The target is a LuxR family transcriptional regulator from Brevibacillus, possibly just one domain of it.

Target sequence: MTENQLLDKLMNGVSEKYGLTPQESKVLAMLLQGYSIPQVAVHLEVSPYTAEKHSQTVLRKLNIMYKRELPFWLLKEMETVKGMVKL

Starting nanobody (VHH) binder, numbered sequentially along the chain: QVQLQESGGGLVQPGGSLRLSCAASGFTFSSIMDYWVRQAPEKGLEWVSTIDVRHGSTYYADSVKGRFTVSRDNAKNTLYLQMNSLKPEDAAQYYCAKLYFTLNLRLRKYRGQGTQVTVSS

Structure prediction before any mutation:
Amino acid sequence: MTENQLLDKLMNGVSEKYGLTPQESKVLAMLLQGYSIPQVAVHLEVSPYTAEKHSQTVLRKLNIMYKRELPFWLLKEMETVKGMVKL
Amino acid sequence: QVQLQESGGGLVQPGGSLRLSCAASGFTFSSIMDYWVRQAPEKGLEWVSTIDVRHGSTYYADSVKGRFTVSRDNAKNTLYLQMNSLKPEDAAQYYCAKLYFTLNLRLRKYRGQGTQVTVSS
């Protein structure tokens, strides 16, 4: 299994482990890339209020307080994947 | 065509220093994290250090904390690893890598060919 196949498995597993809906998984990817709430709203074609609620729900499901913790959270999740070097 | 080119490896005495560089070209997407891994002969890949590209936060394996410093020059799209107080245990092929999302929101990783660090008395 290639490292990129392991990354696909990781991201699918994260959605299952934390109970993310498909839309919430997209929001997670956008937040990891550093999208602002207005940028999330444009991509999802929703209000900024709705985008913020989605973002807060994602952070809550991951048990983290702030978006800036997301890179560290990802590093920790990657440590759990057999055969993957942390990053 | 994407490429990562590591450089700066070489032979150094214990206690010495080296600075590794990793120049990126051909990437159309910004990475979310850049990192260094290493592989000693007959060993697996070992994570060394990571930098969060957007926020600049740095993370280190316990074995290198206080001795290695990872950094980026964003204008040159170049990743660095300053290695001080080198030990024989640090001898390895060092690779840089980028973690990034495609336009289709697929998380992807690309790793370079590496540069050799040798530590001998």

All structures and binding changes here are computational predictions, and none has been confirmed by measurement.

## Candidate 1: R54N

The binder's R54, in CDR2, rests against target G34 and hydrogen-bonds to its backbone. If you make R54N, predicted binding goes up.

The asparagine bonds to the backbone of target Q33 instead. A compact, neutral amide may suit this helix end better than a long, charged side chain. R54N joins the parent sequence.

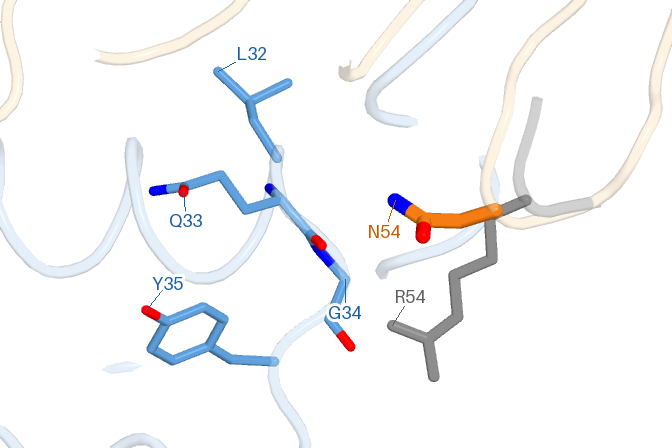
R54N beside target L32, Q33, G34 and Y35, with the old side chain gray, the new one orange and target residues blue. In every panel, a dashed line is a polar contact in that particular model; a bond that most other predictions lack is treated as absent in the text.

## Candidate 2: I32E

In CDR1, I32 sits against target L32 and Q33. Compared with the parent sequence, I32E produces far looser predicted binding.

No reliable pose emerges, but burying a charge beside a leucine is a plausible problem. I32 stays.

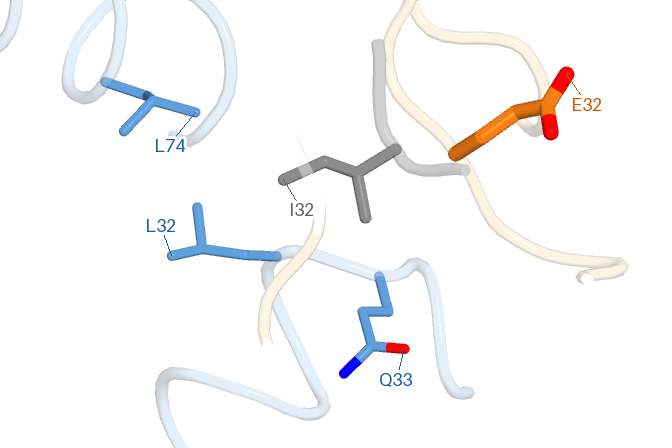
The I32E site with target L32, Q33 and L74.

## Candidate 3: Y35V

The binder's Y35, in CDR1, touches target L87. If Y35V is made, the binder is expected to bind about equally well.

Valine still reaches L87, so that contact apparently needs no ring. The parent sequence keeps Y35.

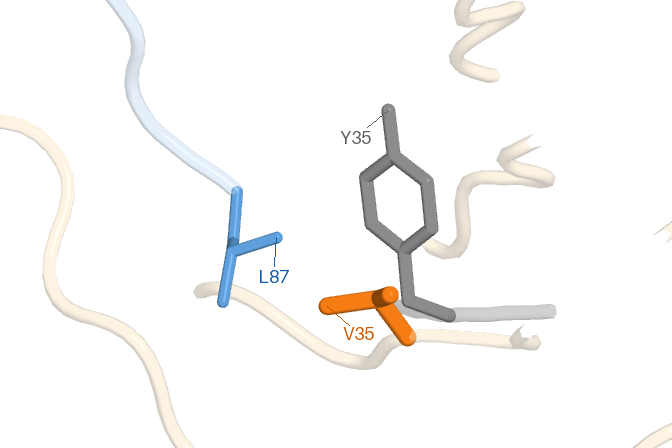
Y35V beside target L87.

## Candidate 4: F101P

The ring of F101, in CDR3, lies across target A29, L32 and Q33. Try F101P, and modelled binding drops sharply.

The complex cannot be placed with confidence. Proline removes a broad hydrophobic face and restricts the backbone, and either could be responsible. F101 stays.

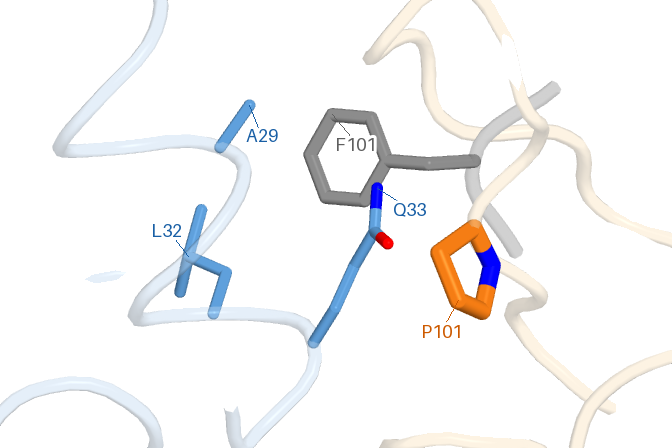
The F101P site with target A29, L32 and Q33.

## Candidate 5: D52Y

D52, in CDR2, contacts target P71. The D52Y variant's predicted affinity appears lower than that of the parent sequence.

Tyrosine still meets P71, and binder L107 picks up target L74. However, binder H55 loses target R68 and binder Y59 loses target L75, suggesting that the ring displaces its neighbors. D52 stays.

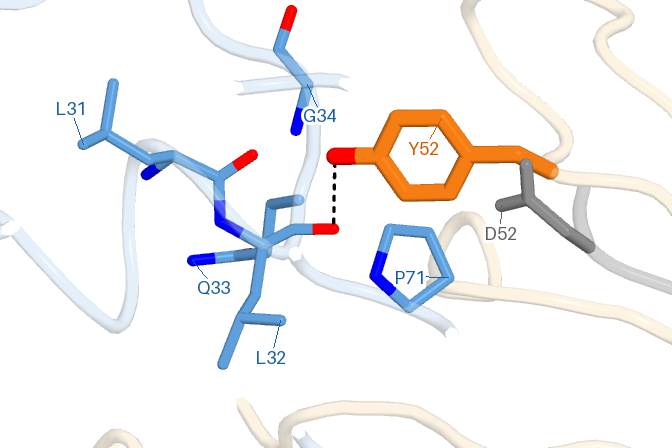
D52Y with target L31, L32, Q33, G34 and P71.

## Candidate 6: F101Y

F101Y adds a hydroxyl to the CDR3 ring that covers target A29, L32 and Q33. If you make this mutation, computed binding goes down.

The ring keeps its partners, while binder N54 gains a hydrogen bond to the target's L32 backbone and binder W47 loses target L87. These shifts offer no clear explanation, though the hydroxyl may be unwelcome on a largely nonpolar patch. F101 stays.

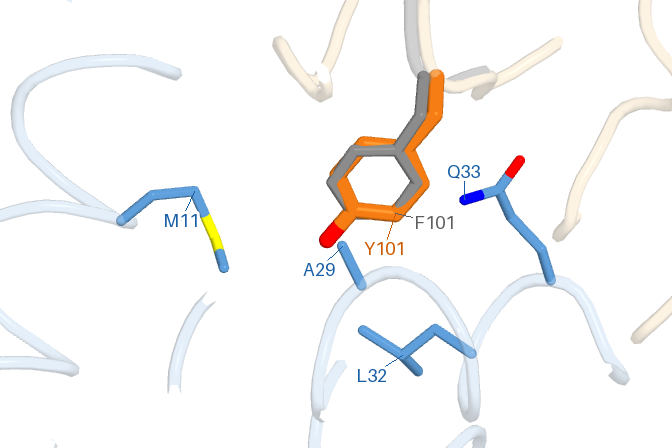
F101Y with target M11, A29, L32 and Q33.

## Candidate 7: H55G

H55, in CDR2, leans on target R68. Relative to the parent sequence, H55G gives looser predicted binding.

Glycine makes no lasting contact with the target. The likely cost is lost packing, perhaps with a floppier loop. H55 stays.

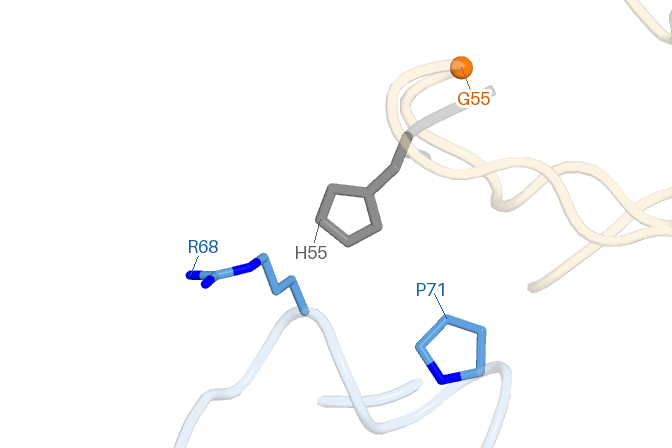
H55G with target R68 and P71.

## Candidate 8: Y59F

Y59, in CDR2, nestles against target F72 and L75. If Y59F is made, the binder is predicted to bind about as well as before.

Phenylalanine keeps those partners and adds target P71, while binder H55 loses target R68. The hydroxyl looks dispensable, but with no clear gain, Y59 stays.

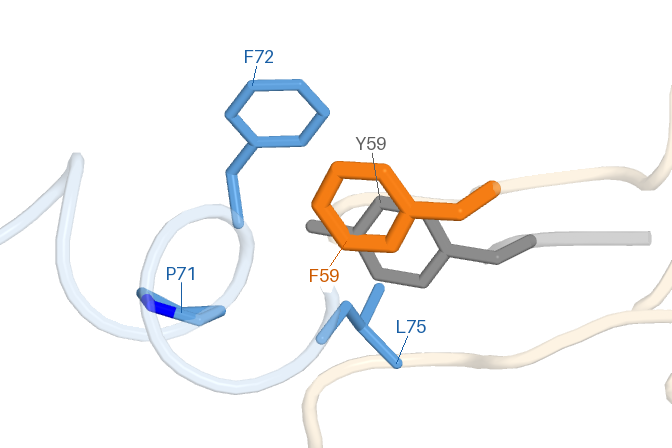
Y59F with target P71, F72 and L75.

## Candidate 9: R108V

R108, in CDR3, lies along target N4 and forms a salt bridge with target D8. Try R108V, and predicted binding falls steeply.

There is no trustworthy pose to inspect. A short, branched, uncharged valine cannot replace the salt bridge, which probably explains part of the loss. R108 stays.

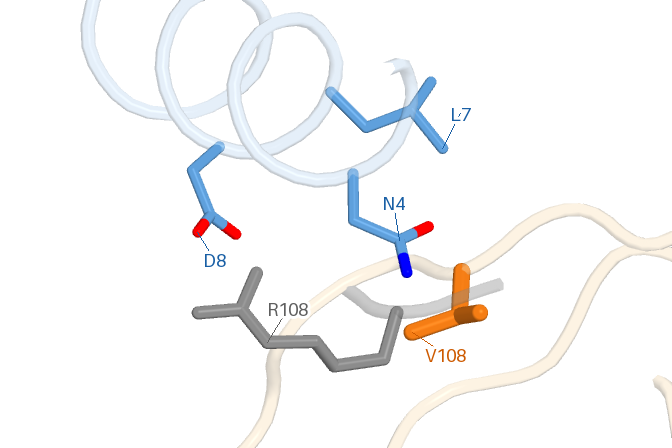
The R108V site with target N4, L7 and D8.

## Candidate 10: N54S

Back in CDR2, N54 hydrogen-bonds to the backbone of target Q33. The N54S variant's computed affinity seems lower than that of the parent sequence.

Serine only grazes target Q33 and G34, and binder W47 loses target L87. The new side chain may be too short to hold the backbone bond. N54 stays.

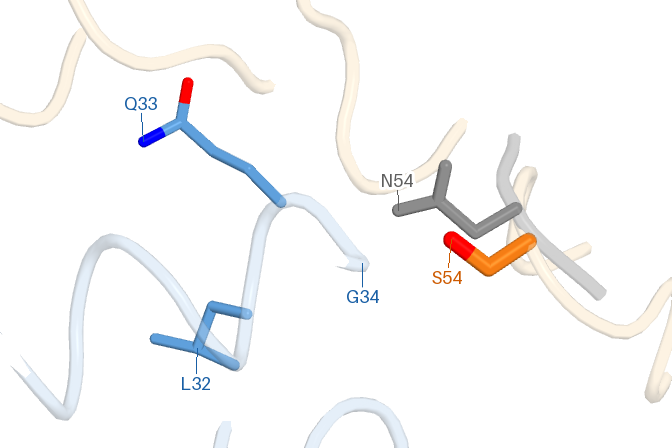
N54S with target L32, Q33 and G34.

## Candidate 11: K109A

K109, in CDR3, touches target E3 and forms a salt bridge with it. If you make K109A, predicted binding goes up.

Alanine gives up the salt bridge but still touches E3, and its backbone regains a hydrogen bond to target N4 seen in the starting design. Binder Y35 now hydrogen-bonds to E3, and binder W47 meets target V85. Trimming the lysine may let these neighbors settle in, while binder R111 still supplies E3 with a charged partner. K109A joins R54N in the parent sequence.

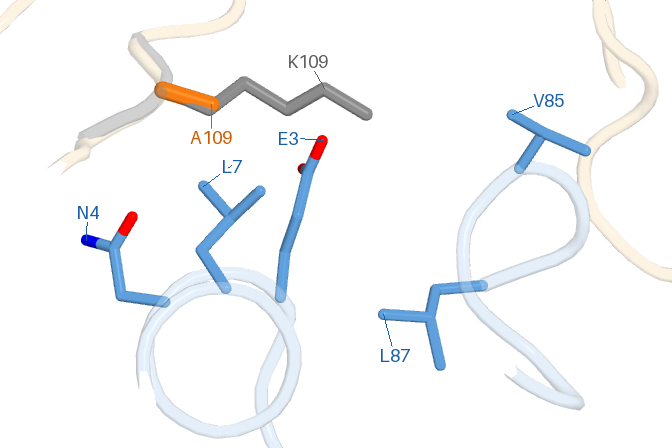
K109A with target E3, N4, L7, V85 and L87.

## Candidate 12: I32Q

I32Q puts a neutral amide where CDR1's isoleucine meets target L32 and Q33. Compared with the parent sequence, it produces much looser modelled binding.

The pose is uncertain. Since glutamine and glutamate both fare badly, losing the branched hydrophobic side chain seems a better explanation than charge alone. I32 stays.

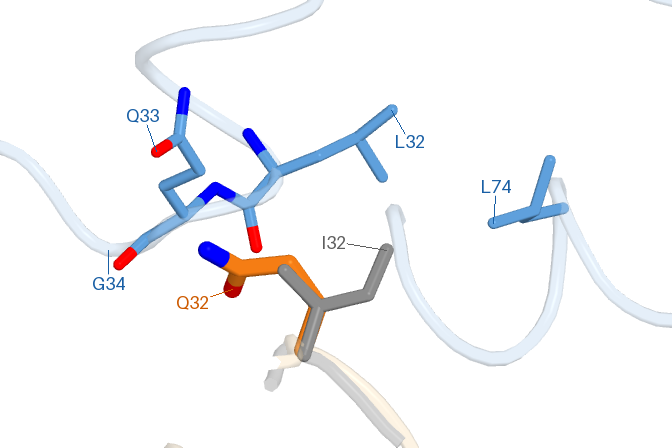
I32Q laid onto the earlier design's pose, with target L32, Q33, G34 and L74.

## Candidate 13: Y59Q

Y59Q removes the CDR2 ring that rests on target F72 and L75. If it is made, the binder is expected to bind worse.

Glutamine merely brushes L75. Given that phenylalanine is tolerated, the aromatic surface is probably what matters. Y59 stays.

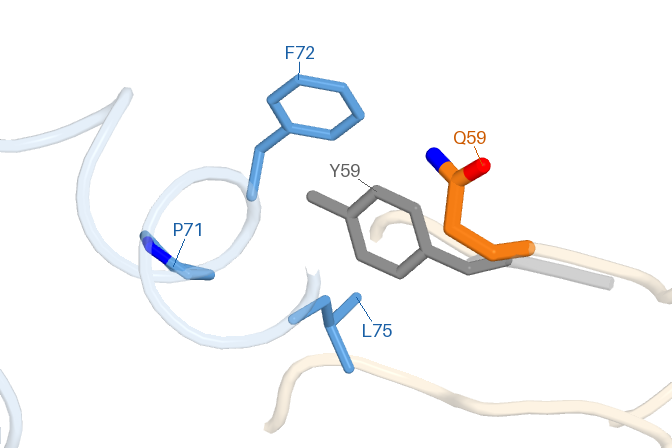
Y59Q with target P71, F72 and L75.

## Candidate 14: D52F

D52F swaps the small CDR2 acid beside target P71 for a hydrophobic ring. Its predicted affinity appears lower than that of the parent sequence.

Phenylalanine reaches target P71, F72 and L75, but binder I32 loses target Q33, and binder M33 loses target P71 and L74. As with tyrosine, the added bulk seems to disturb existing packing. D52 stays.

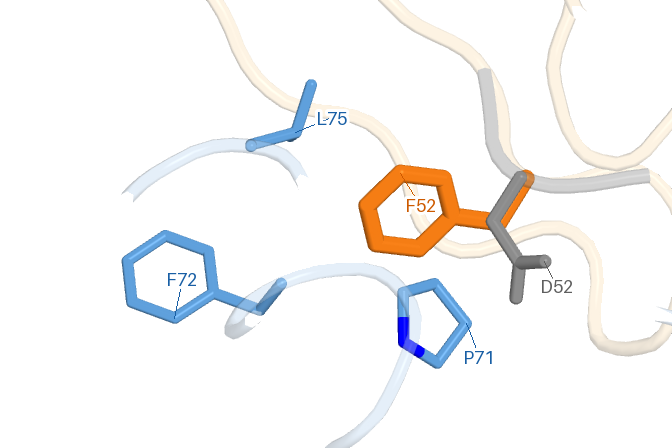
D52F with target P71, F72 and L75.

## Candidate 15: N54R

N54R restores the original CDR2 arginine, replacing the asparagine bonded to target Q33's backbone. Try it, and modelled binding drops.

Arginine returns to target G34 and its backbone hydrogen bond. The preference for asparagine thus holds with K109A present, possibly because a shorter side chain is easier to hold in place. N54 stays.

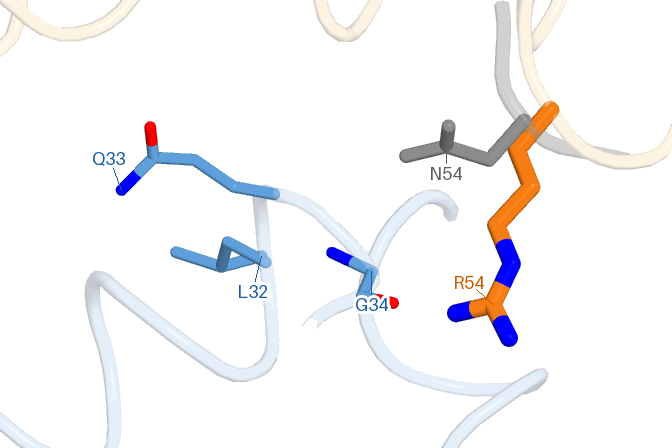
N54R with target L32, Q33 and G34.

## Candidate 16: M33T

M33, in CDR1, fits against target P71, L74 and L75. If you make M33T, predicted binding goes down a long way.

Threonine keeps no consistent contact with the target, and binder W47 loses target V85. It is probably too short and polar for this hydrophobic patch. M33 stays.

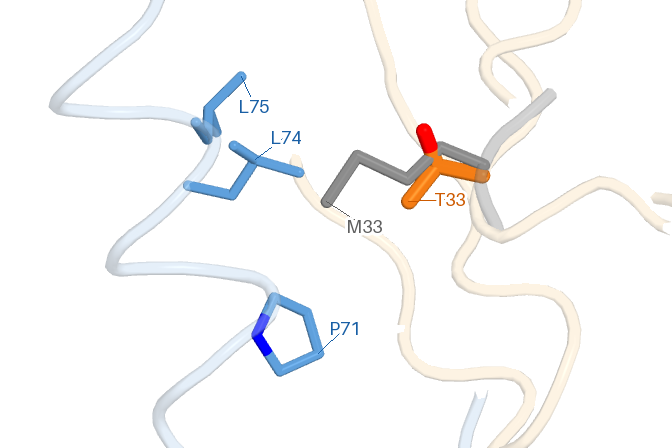
M33T with target P71, L74 and L75.

## Candidate 17: L99F

L99, in CDR3, contacts target L7 and M78. Against the parent sequence, L99F produces far looser computed binding.

No dependable pose is found. Both residues are hydrophobic, so the ring may simply be too large or the wrong shape. L99 stays.

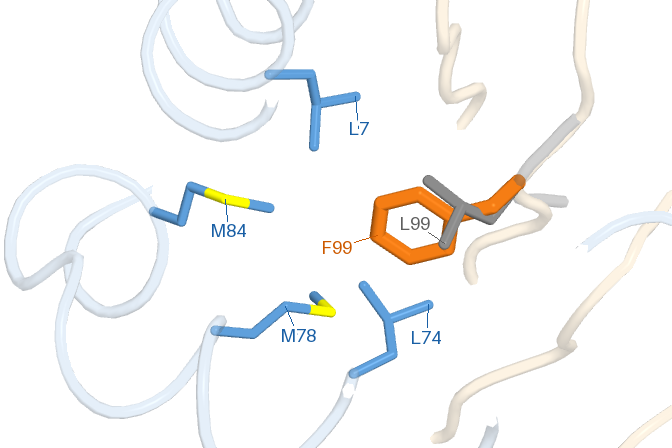
The L99F site with target L7, L74, M78 and M84.

## Candidate 18: R108S

R108S shortens the CDR3 residue that touches target N4 and pairs with target D8. If it is made, the binder is predicted to bind worse.

Serine only skims target N4 and L7, and the salt bridge is gone. As with valine, arginine's reach and charge are probably missed. R108 stays.

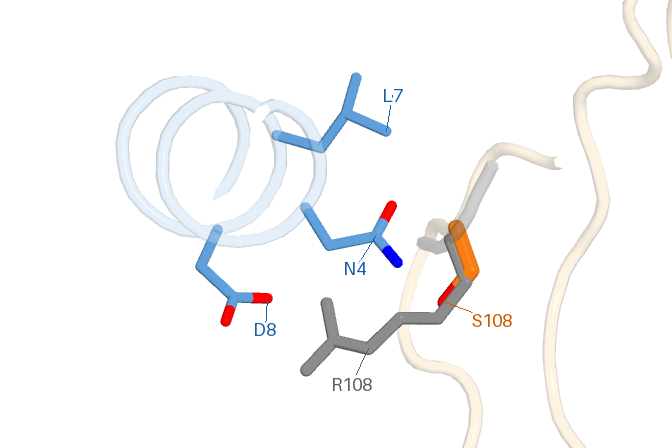
R108S with target N4, L7 and D8.

## Candidate 19: D52T

D52T places a small, neutral residue at CDR2's contact with target P71. Try it, and predicted binding drops.

Threonine keeps P71. Binder V37 gains target V85, while target L74 gains binder L107 but loses binder M33. Bulk alone cannot explain every loss at this position, so aspartate's shape or charge may help organize the nearby loops. D52 stays.

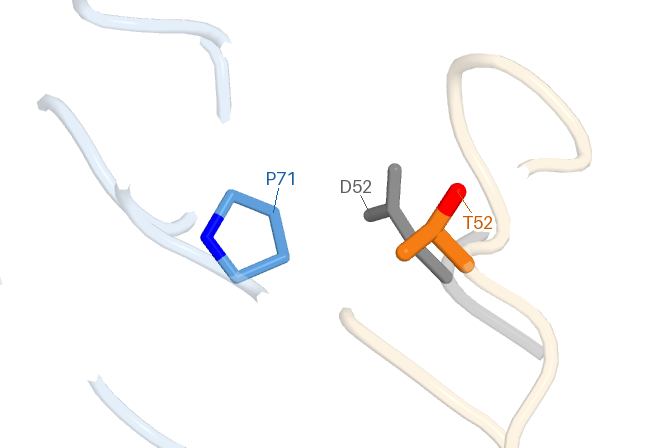
D52T beside target P71.

## What this target wants

The best design carries R54N and K109A, and is predicted to bind far better than the starting nanobody.

Final sequence: QVQLQESGGGLVQPGGSLRLSCAASGFTFSSIMDYWVRQAPEKGLEWVSTIDVNHGSTYYADSVKGRFTVSRDNAKNTLYLQMNSLKPEDAAQYYCAKLYFTLNLRLRAYRGQGTQVTVSS

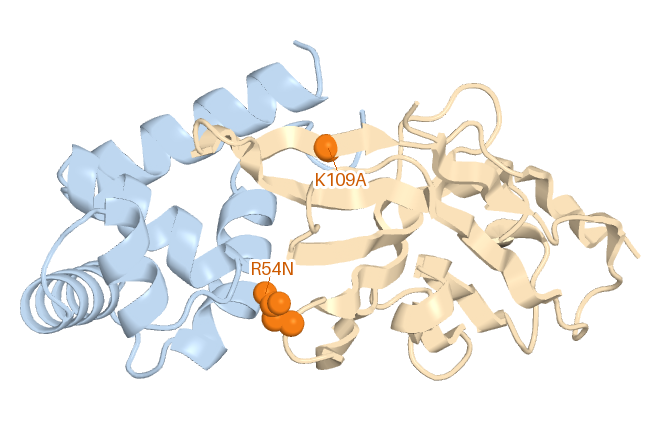
The final complex, with the target pale blue, the binder pale orange and the R54N and K109A side chains as orange spheres.

The predictions favor well-fitted hydrophobic side chains. Binder I32 and F101 cover the target around L32 and Q33, binder M33 reaches target P71, L74 and L75, and binder L99 meets target L7 and M78. Binder position 59 wants an aromatic ring, either tyrosine or phenylalanine, against target F72 and L75.

Among the binder's polar residues, the predictions favor D52 beside target P71, N54 at the backbone of target Q33, H55 against target R68 and R108 paired with target D8. Not every salt bridge earns its place, since alanine beats lysine at binder position 109.

For predicted binding, the binder changes to avoid are polar residues at 32, 33 or 59, aromatic rings at 52 or 99, threonine at 52, proline or an added hydroxyl at 101, arginine or serine at 54, and shortening the side chains at 55 or 108.